# Side chains at the interface of a nanobody and a DNA-binding protein

The target is a DNA-binding protein from Lactobacillaceae.

Target sequence: MAFDPNGSRMFNIQGLMEEMQTSREKVESLVSMPGCPEFYYPNQKRPVYPESEMLAFIKAKTTYKRPM

Starting nanobody, numbered sequentially along the chain: QVQLVESGGGLVQPRGSLRLSCAASGFKSLILYMSWYRQAPGKEREMVSTIYVFVSGTVYSDSVKGRFTISRDNAKNTVYLHMNSLKPEDTAVYYCNAATIDGDPWGQGTQVTVSS

In silico complex, binder last:
Amino acid sequence: MAFDPNGSRMFNIQGLMEEMQTSREKVESLVSMPGCPEFYYPNQKRPVYPESEMLAFIKAKTTYKRPM
Amino acid sequence: QVQLVESGGGLVQPRGSLRLSCAASGFKSLILYMSWYRQAPGKEREMVSTIYVFVSGTVYSDSVKGRFTISRDNAKNTVYLHMNSLKPEDTAVYYCNAATIDGDPWGQGTQVTVSS
Repeated sequence: MAFDPNGSRMFNIQGLMEEMQTSREKVESLVSMPGCPEFYYPNQKRPVYPESEMLAFIKAKTTYKRPM
Repeated sequence: QVQLVESGGGLVQPRGSLRLSCAASGFKSLILYMSWYRQAPGKEREMVSTIYVFVSGTVYSDSVKGRFTISRDNAKNTVYLHMNSLKPEDTAVYYCNAATIDGDPWGQGTQVTVSS
């Protein structure tokens, strides 16, 4: 897990696995979705994922709700 | 196959307590959050509480705040609804719902009846 300049955390894949208590495969499926927020430090090939942007992304990614 | 199985419903006296469980199985995608909804006869289904897997956020409807607590098993896709200070107005079928990147399936529901 990386630091966040605004007091929120920055997550790598391993950090997301730990926070969500899930597998790498499931995290990779989530972060591969269009619109997933990615941040790249200079000269880094792998992104990190900012906490606040990831939370907003997750809340917005509800596919739909069906009444019964 | 994807399944959500609710349990723990029943008949209880006013001011009593119940614990509902929702066990998720067969999901290929990450479950992003799980919710409890309820529906009384002749009424629309309403959200009761939601728990997010990321940063452990919880949400409650105003009608249940302070009386109900949602929690999640750290190792499992299982969610609980601890219902305290139950009122006859809480009588409903309680449904579990999971939000995923592939869809938002529902469980079959469990009946909660608070006697008057």

All structures and binding outcomes here are computed predictions, not laboratory measurements.

## CDR2 and its partner loops

Round 1. Binder V55, in CDR2, rests against target E51 and L55 and makes a backbone hydrogen bond to E19. Assume V55→Q is introduced. Is binding predicted to drop?

Result: No, it is predicted to stay about level. Glutamine keeps the backbone bond and adds a hydrogen bond to target E51 but leaves L55, while binder F54 loses target L16. Gains and losses may cancel. The start remains the reference, the best design so far.

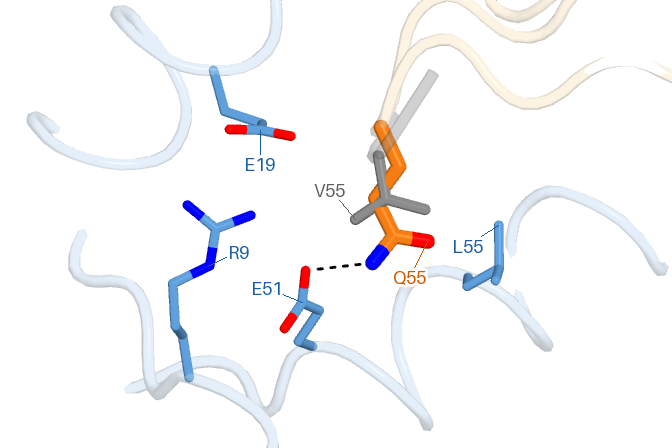
V55→Q, with the old side chain in gray, the new one in orange and target E19, E51 and L55 in blue. Each close-up shows one of several predicted models, with close polar atoms joined by dashes; the text follows the consensus of the predictions, so the two can differ.

Round 2. Binder V55 lies on target E51 and L55, and I101 of CDR3 on target S29 and M33. With V55→A/I101→L, would the modelled binder hold on more firmly?

Result: Yes, more firmly in the prediction, and this becomes the reference. A55 keeps target E19 and E51, L101 trades target M33 for L30, and the binder's own L30 gains target K26. Leucine may fit its patch better, but neither swap can be credited alone.

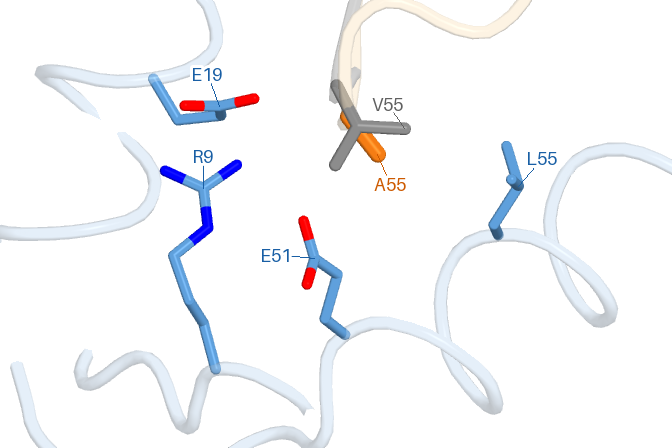
V55→A beside target E19, E51 and L55.

Round 3. Binder L30, in CDR1, touches target T22, K26 and L30. A55 meets target E19 and E51, and D104 of CDR3 has no steady partner. Should L30→D/A55→N/D104→Y be avoided?

Result: Yes, predicted binding drops sharply. No reliable pose emerges, so contacts cannot explain the loss, though burying a charge in place of leucine could be costly.

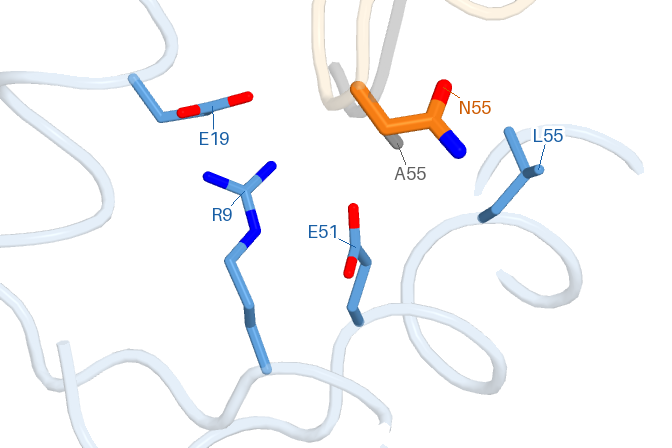
A55→N beside target E19, E51 and L55.

Round 4. Binder F54, in CDR2, sits among target F11, L16, E19, M20, E51, M54, L55 and I58, while binder D104 lacks a steady contact. Assume F54→W/D104→V is introduced. Is binding predicted to drop?

Result: Yes, a steep fall is predicted, and the binder cannot be placed with confidence. Tryptophan may be too large for this pocket, although its effect is not isolated.

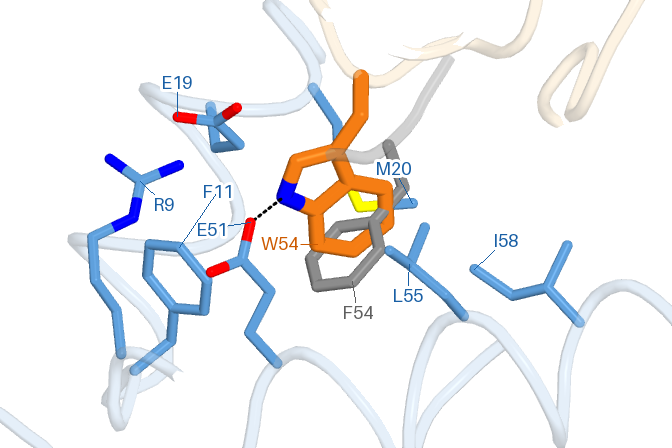
F54→W among target F11, M20, L55 and I58.

## Around target T62 and M20

Round 5. In CDR1, S29 grazes target K26 and Y33 lies on target T62. In CDR2, Y52 covers target L55, I58 and K59. With S29→Y/Y33→S/Y52→Q, would the predicted grip be firmer?

Result: No, it is predicted to be less firm, with no dependable pose. Removing two aromatic rings from the same target helix is a possible cause.

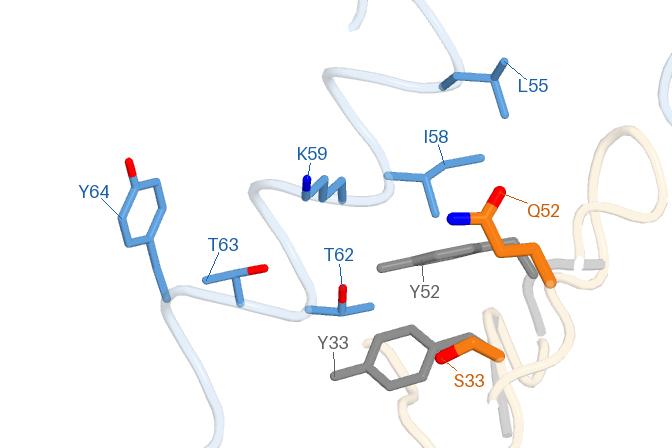
Y52→Q and Y33→S near target L55, I58, K59 and T62.

Round 6. Binder Y33 leans on target T62. Should Y33→H be avoided?

Result: Not necessarily, since it is predicted to be about neutral. Histidine finds no steady partner, and binder L32 loses target L30. The tyrosine seems to contribute little, but it stays in the reference.

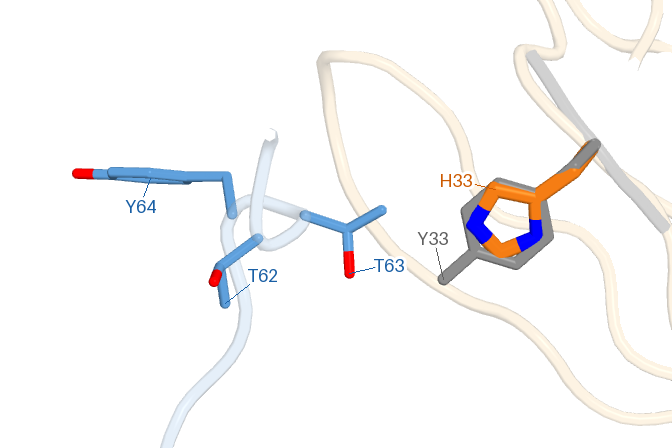
Y33→H near target T62, T63 and Y64.

Round 7. Binder V53, in CDR2, touches target M20. Assume V53→Y is introduced. Is binding predicted to drop?

Result: No, it is predicted to rise, and the swap joins the reference. Tyrosine only brushes target E19 and M20, so its own contacts do not explain the gain. Binder L30 now reaches target M20, which suggests an indirect effect.

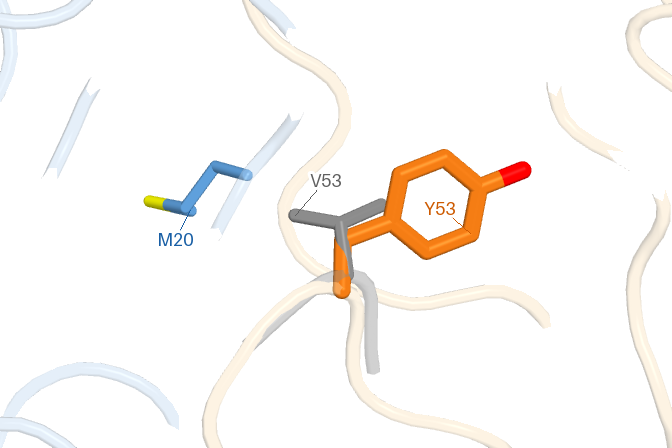
V53→Y beside target M20.

Round 8. Binder Y33 now only skims target I58 and T62, Y53 brushes target E19 and M20, and G57 of CDR2 has no steady partner. With Y33→T/Y53→F/G57→T, would the modelled binder hold on more firmly?

Result: Yes, a firmer hold is predicted, and all three swaps carry forward. T33 and binder L32 settle against target T62, T57 reaches target L55, and F53 stays peripheral. The added packing may be responsible, though no swap is isolated.

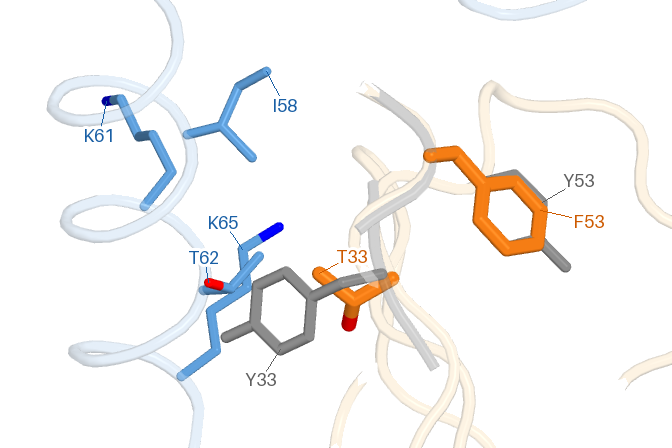
Y33→T and Y53→F, with target I58, K61, T62 and K65.

## The CDR2 aromatics and flanking leucines

Round 9. Binder Y52 lies against target I58 and K59. Should Y52→Q on its own be avoided?

Result: Yes, predicted binding falls a long way. Glutamine keeps only target K59, while binder A55 loses target E51 and binder T57 loses target L55. The broad ring probably both covers the helix and braces its own loop.

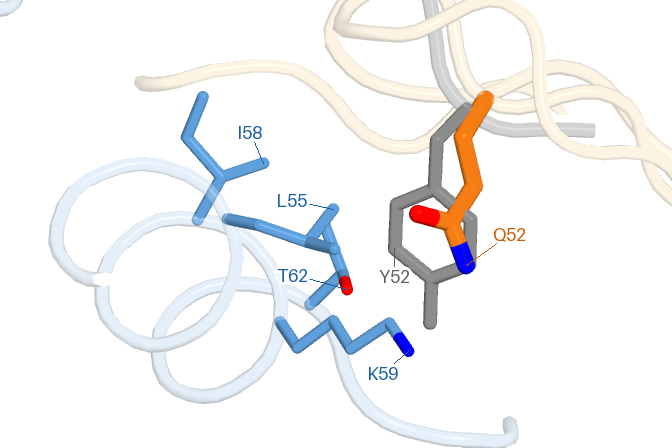
Y52→Q beside target L55, I58 and K59.

Round 10. Binder F54 fills its largely hydrophobic pocket, A55 meets target E19 and E51, and S56 grazes target E19. Assume F54→Y/A55→P/S56→Y is introduced. Is binding predicted to drop?

Result: Yes, a large drop is predicted, and the pose shifts. Y54 retains only target M20 and I58, P55 moves to target L55 and K59, and Y56 finds no steady partner. The backbone bond to target E19 disappears, plausibly because proline has no amide hydrogen to donate.

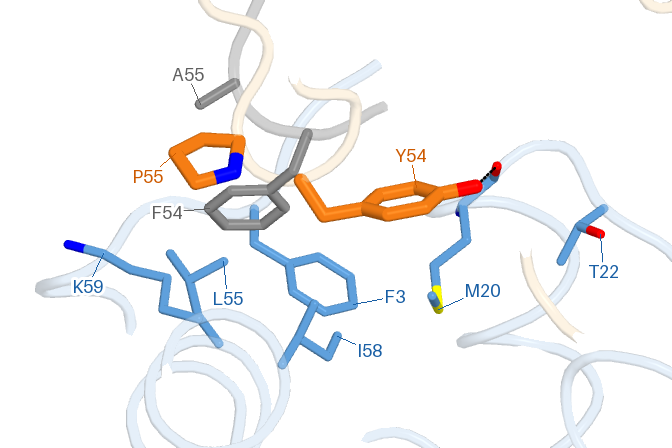
F54→Y and A55→P near target M20, L55, I58 and K59, with the old binder laid onto the new pose.

Round 11. Binder L30 touches target M20, T22, K26 and L30. Y52 covers target I58 and K59, and L101 meets target S29, L30 and M33. With L30→F/Y52→N/L101→D, would the predicted hold be firmer?

Result: No, it is predicted to be far weaker, and no trustworthy pose remains. Polar side chains at 52 and 101 probably give up nonpolar packing, but the blame cannot be divided.

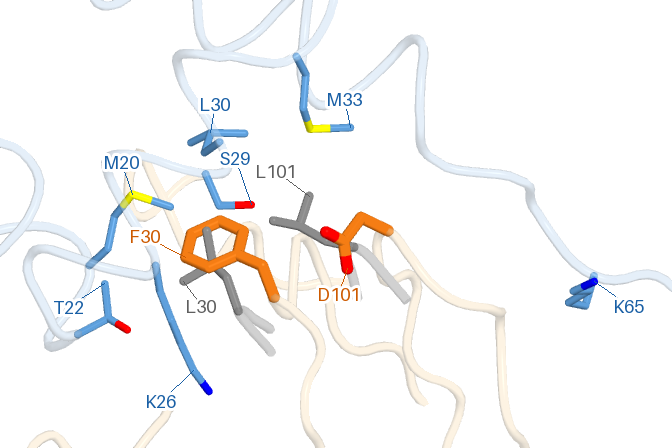
L30→F and L101→D near target M20, K26, L30 and M33.

Round 12. Binder L30 still nestles among target M20, T22, K26 and L30. Should L30→Q be avoided?

Result: Yes, predicted binding drops. Glutamine keeps target M20 and hydrogen-bonds to T22 but leaves K26 and L30, and binder L32 loses target I58. The new bond apparently does not repay the lost packing.

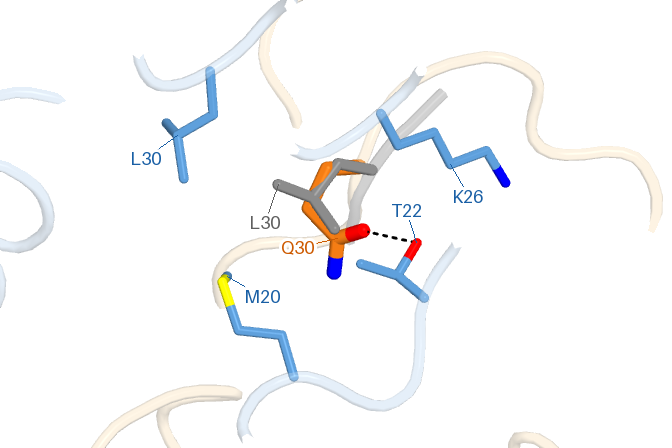
L30→Q among target M20, T22, K26 and L30.

## The edges of the interface

Round 13. Binder A99, in CDR3, touches target T62. Assume A99→Q is introduced. Is binding predicted to drop?

Result: No, it is predicted to stay about level, and the reference keeps alanine. Glutamine adds hydrogen bonds to target K65 and the backbone of T62 and Y64. These may merely replace bonds to water.

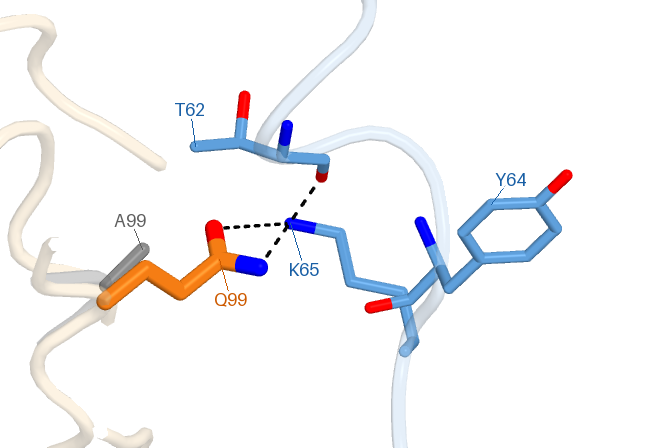
A99→Q beside target T62, Y64 and K65.

Round 14. Binder F53 brushes target E19 and M20, A55 meets target E19 and E51, and T57 rests on target L55. With F53→G/A55→V/T57→D, would the modelled binder hold on more firmly?

Result: No, less firmly in the prediction. V55 adds target L55 and D57 forms a salt bridge with target K59, so the contacts do not explain the loss. Glycine may leave the loop too flexible.

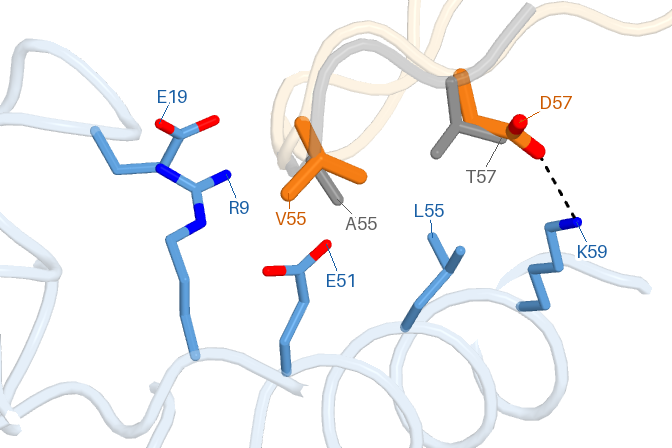
A55→V and T57→D near target E19, E51, L55 and K59.

Round 15. Binder K28, in CDR1, grazes target K26, F53 skims target E19 and M20, and L101 lies on target S29, L30 and M33. Should K28→I/F53→I/L101→Y be avoided?

Result: Yes, predicted binding drops steeply. I28 gains a backbone bond to target K26, I53 rests on target M20, and Y101 bonds to the backbone of target K26 and L30. Yet binder L32 and Y52 both lose target I58, so gains at the edge may come at the centre's expense.

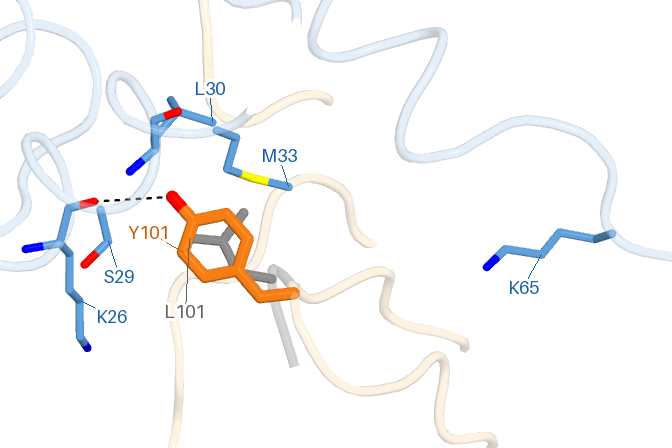
L101→Y beside target K26, S29, L30 and M33.

Round 16. Binder T33 sits on target T62, F53 brushes target E19 and M20, and A55 meets target E19 and E51. Assume T33→S/F53→W/A55→P is introduced. Is binding predicted to drop?

Result: Yes, it is predicted to drop a great deal. S33 hydrogen-bonds to target T62 and W53 stays peripheral, but P55 lacks the bond to target E19. Binder L32 also loses target I58 and T62, and F54 loses target L55. Proline is again a suspect, though never tested alone.

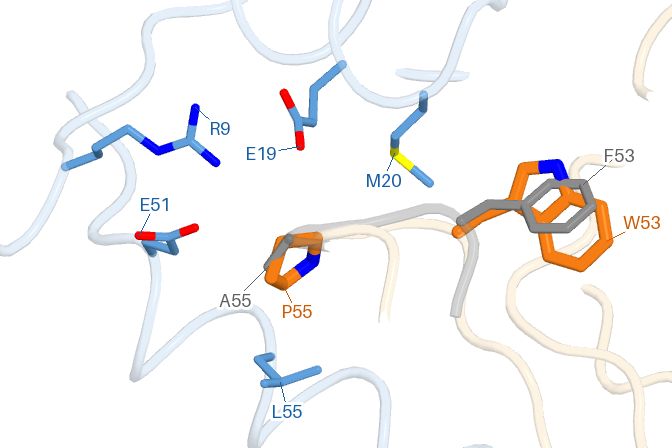
A55→P and F53→W near target E19, M20, E51 and L55.

## The pocket around binder position 54

Round 17. Binder F54 is surrounded by nonpolar target side chains, along with target E19 and E51. Should F54→K be avoided?

Result: Yes, predicted binding is far weaker, with no credible pose. The nearby glutamates apparently cannot compensate for losing the ring and putting a charge in an oily pocket.

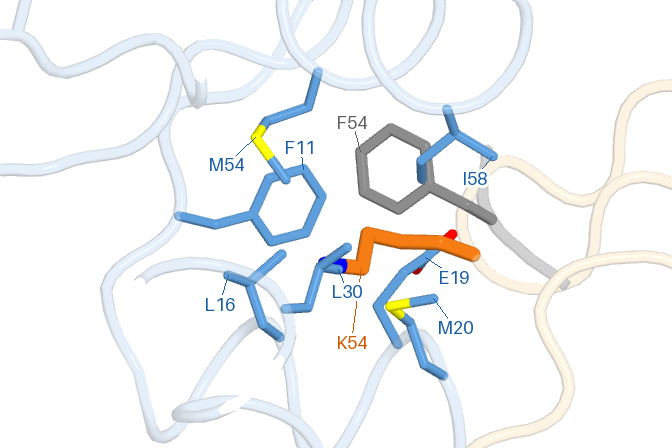
F54→K among target F11, L16, M20, M54 and I58, with the variant laid onto the earlier design's pose.

Round 18. Binder L30 touches target M20, T22, K26 and L30, F53 skims target E19 and M20, and F54 occupies the pocket. With L30→G/F53→Y/F54→Y, would the predicted grip be firmer?

Result: No, it is predicted to be much looser. G30 scarcely reaches the target, and binder L32 loses target I58. Y54 stays in the pocket and bonds to the backbone of target E51 but loses L16. Since Y53 helps in round 7, the missing leucine or the buried hydroxyl is the likelier cause.

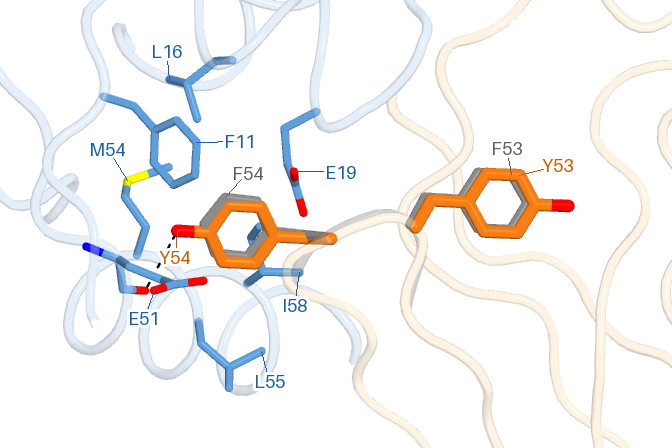
F54→Y and F53→Y, with target F11, L16, E51 and I58.

## The whole interface

The best design is that of round 8. It carries Y33→T/V53→F/V55→A/G57→T/I101→L, has a confidently modelled interface and is predicted to bind far better than the start.

Its sequence: QVQLVESGGGLVQPRGSLRLSCAASGFKSLILTMSWYRQAPGKEREMVSTIYFFASTTVYSDSVKGRFTISRDNAKNTVYLHMNSLKPEDTAVYYCNAATLDGDPWGQGTQVTVSS

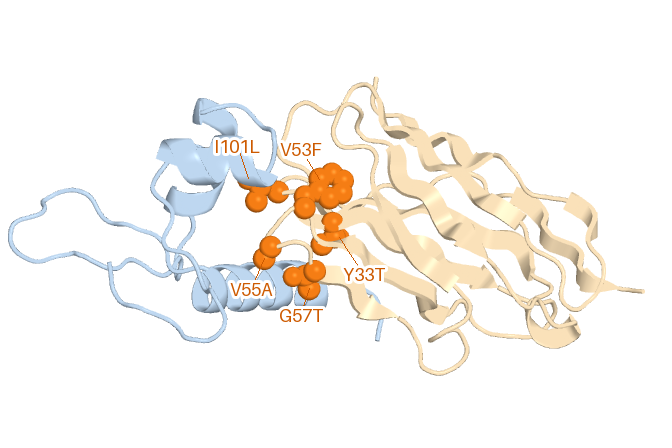
The final complex, with the target in pale blue, the binder in pale orange and side chains that differ from the start as orange spheres.

What does this target want from a binder? The predictions favor phenylalanine at binder position 54, in the pocket lined by target F11, L16, M20, M54, L55 and I58. They also favor tyrosine at 52, against target I58 and K59, and leucine at 30, between target M20 and K26. Single swaps support each of these. Binder L32 is never swapped, but many weaker variants lose its contact with target I58.

Around that core, the predictions favor tyrosine or phenylalanine at binder position 53. With less certainty, because the swaps come in groups, they favor leucine at 101, threonine at 33 and 57, and alanine at 55 with its backbone bond to target E19.

The predictions argue against lysine at binder position 54 and glutamine at 30 or 52, and probably against larger rings at 54 and proline at 55. Extra hydrogen bonds and salt bridges bring no evident predicted gain here, so preserving the nonpolar packing comes first.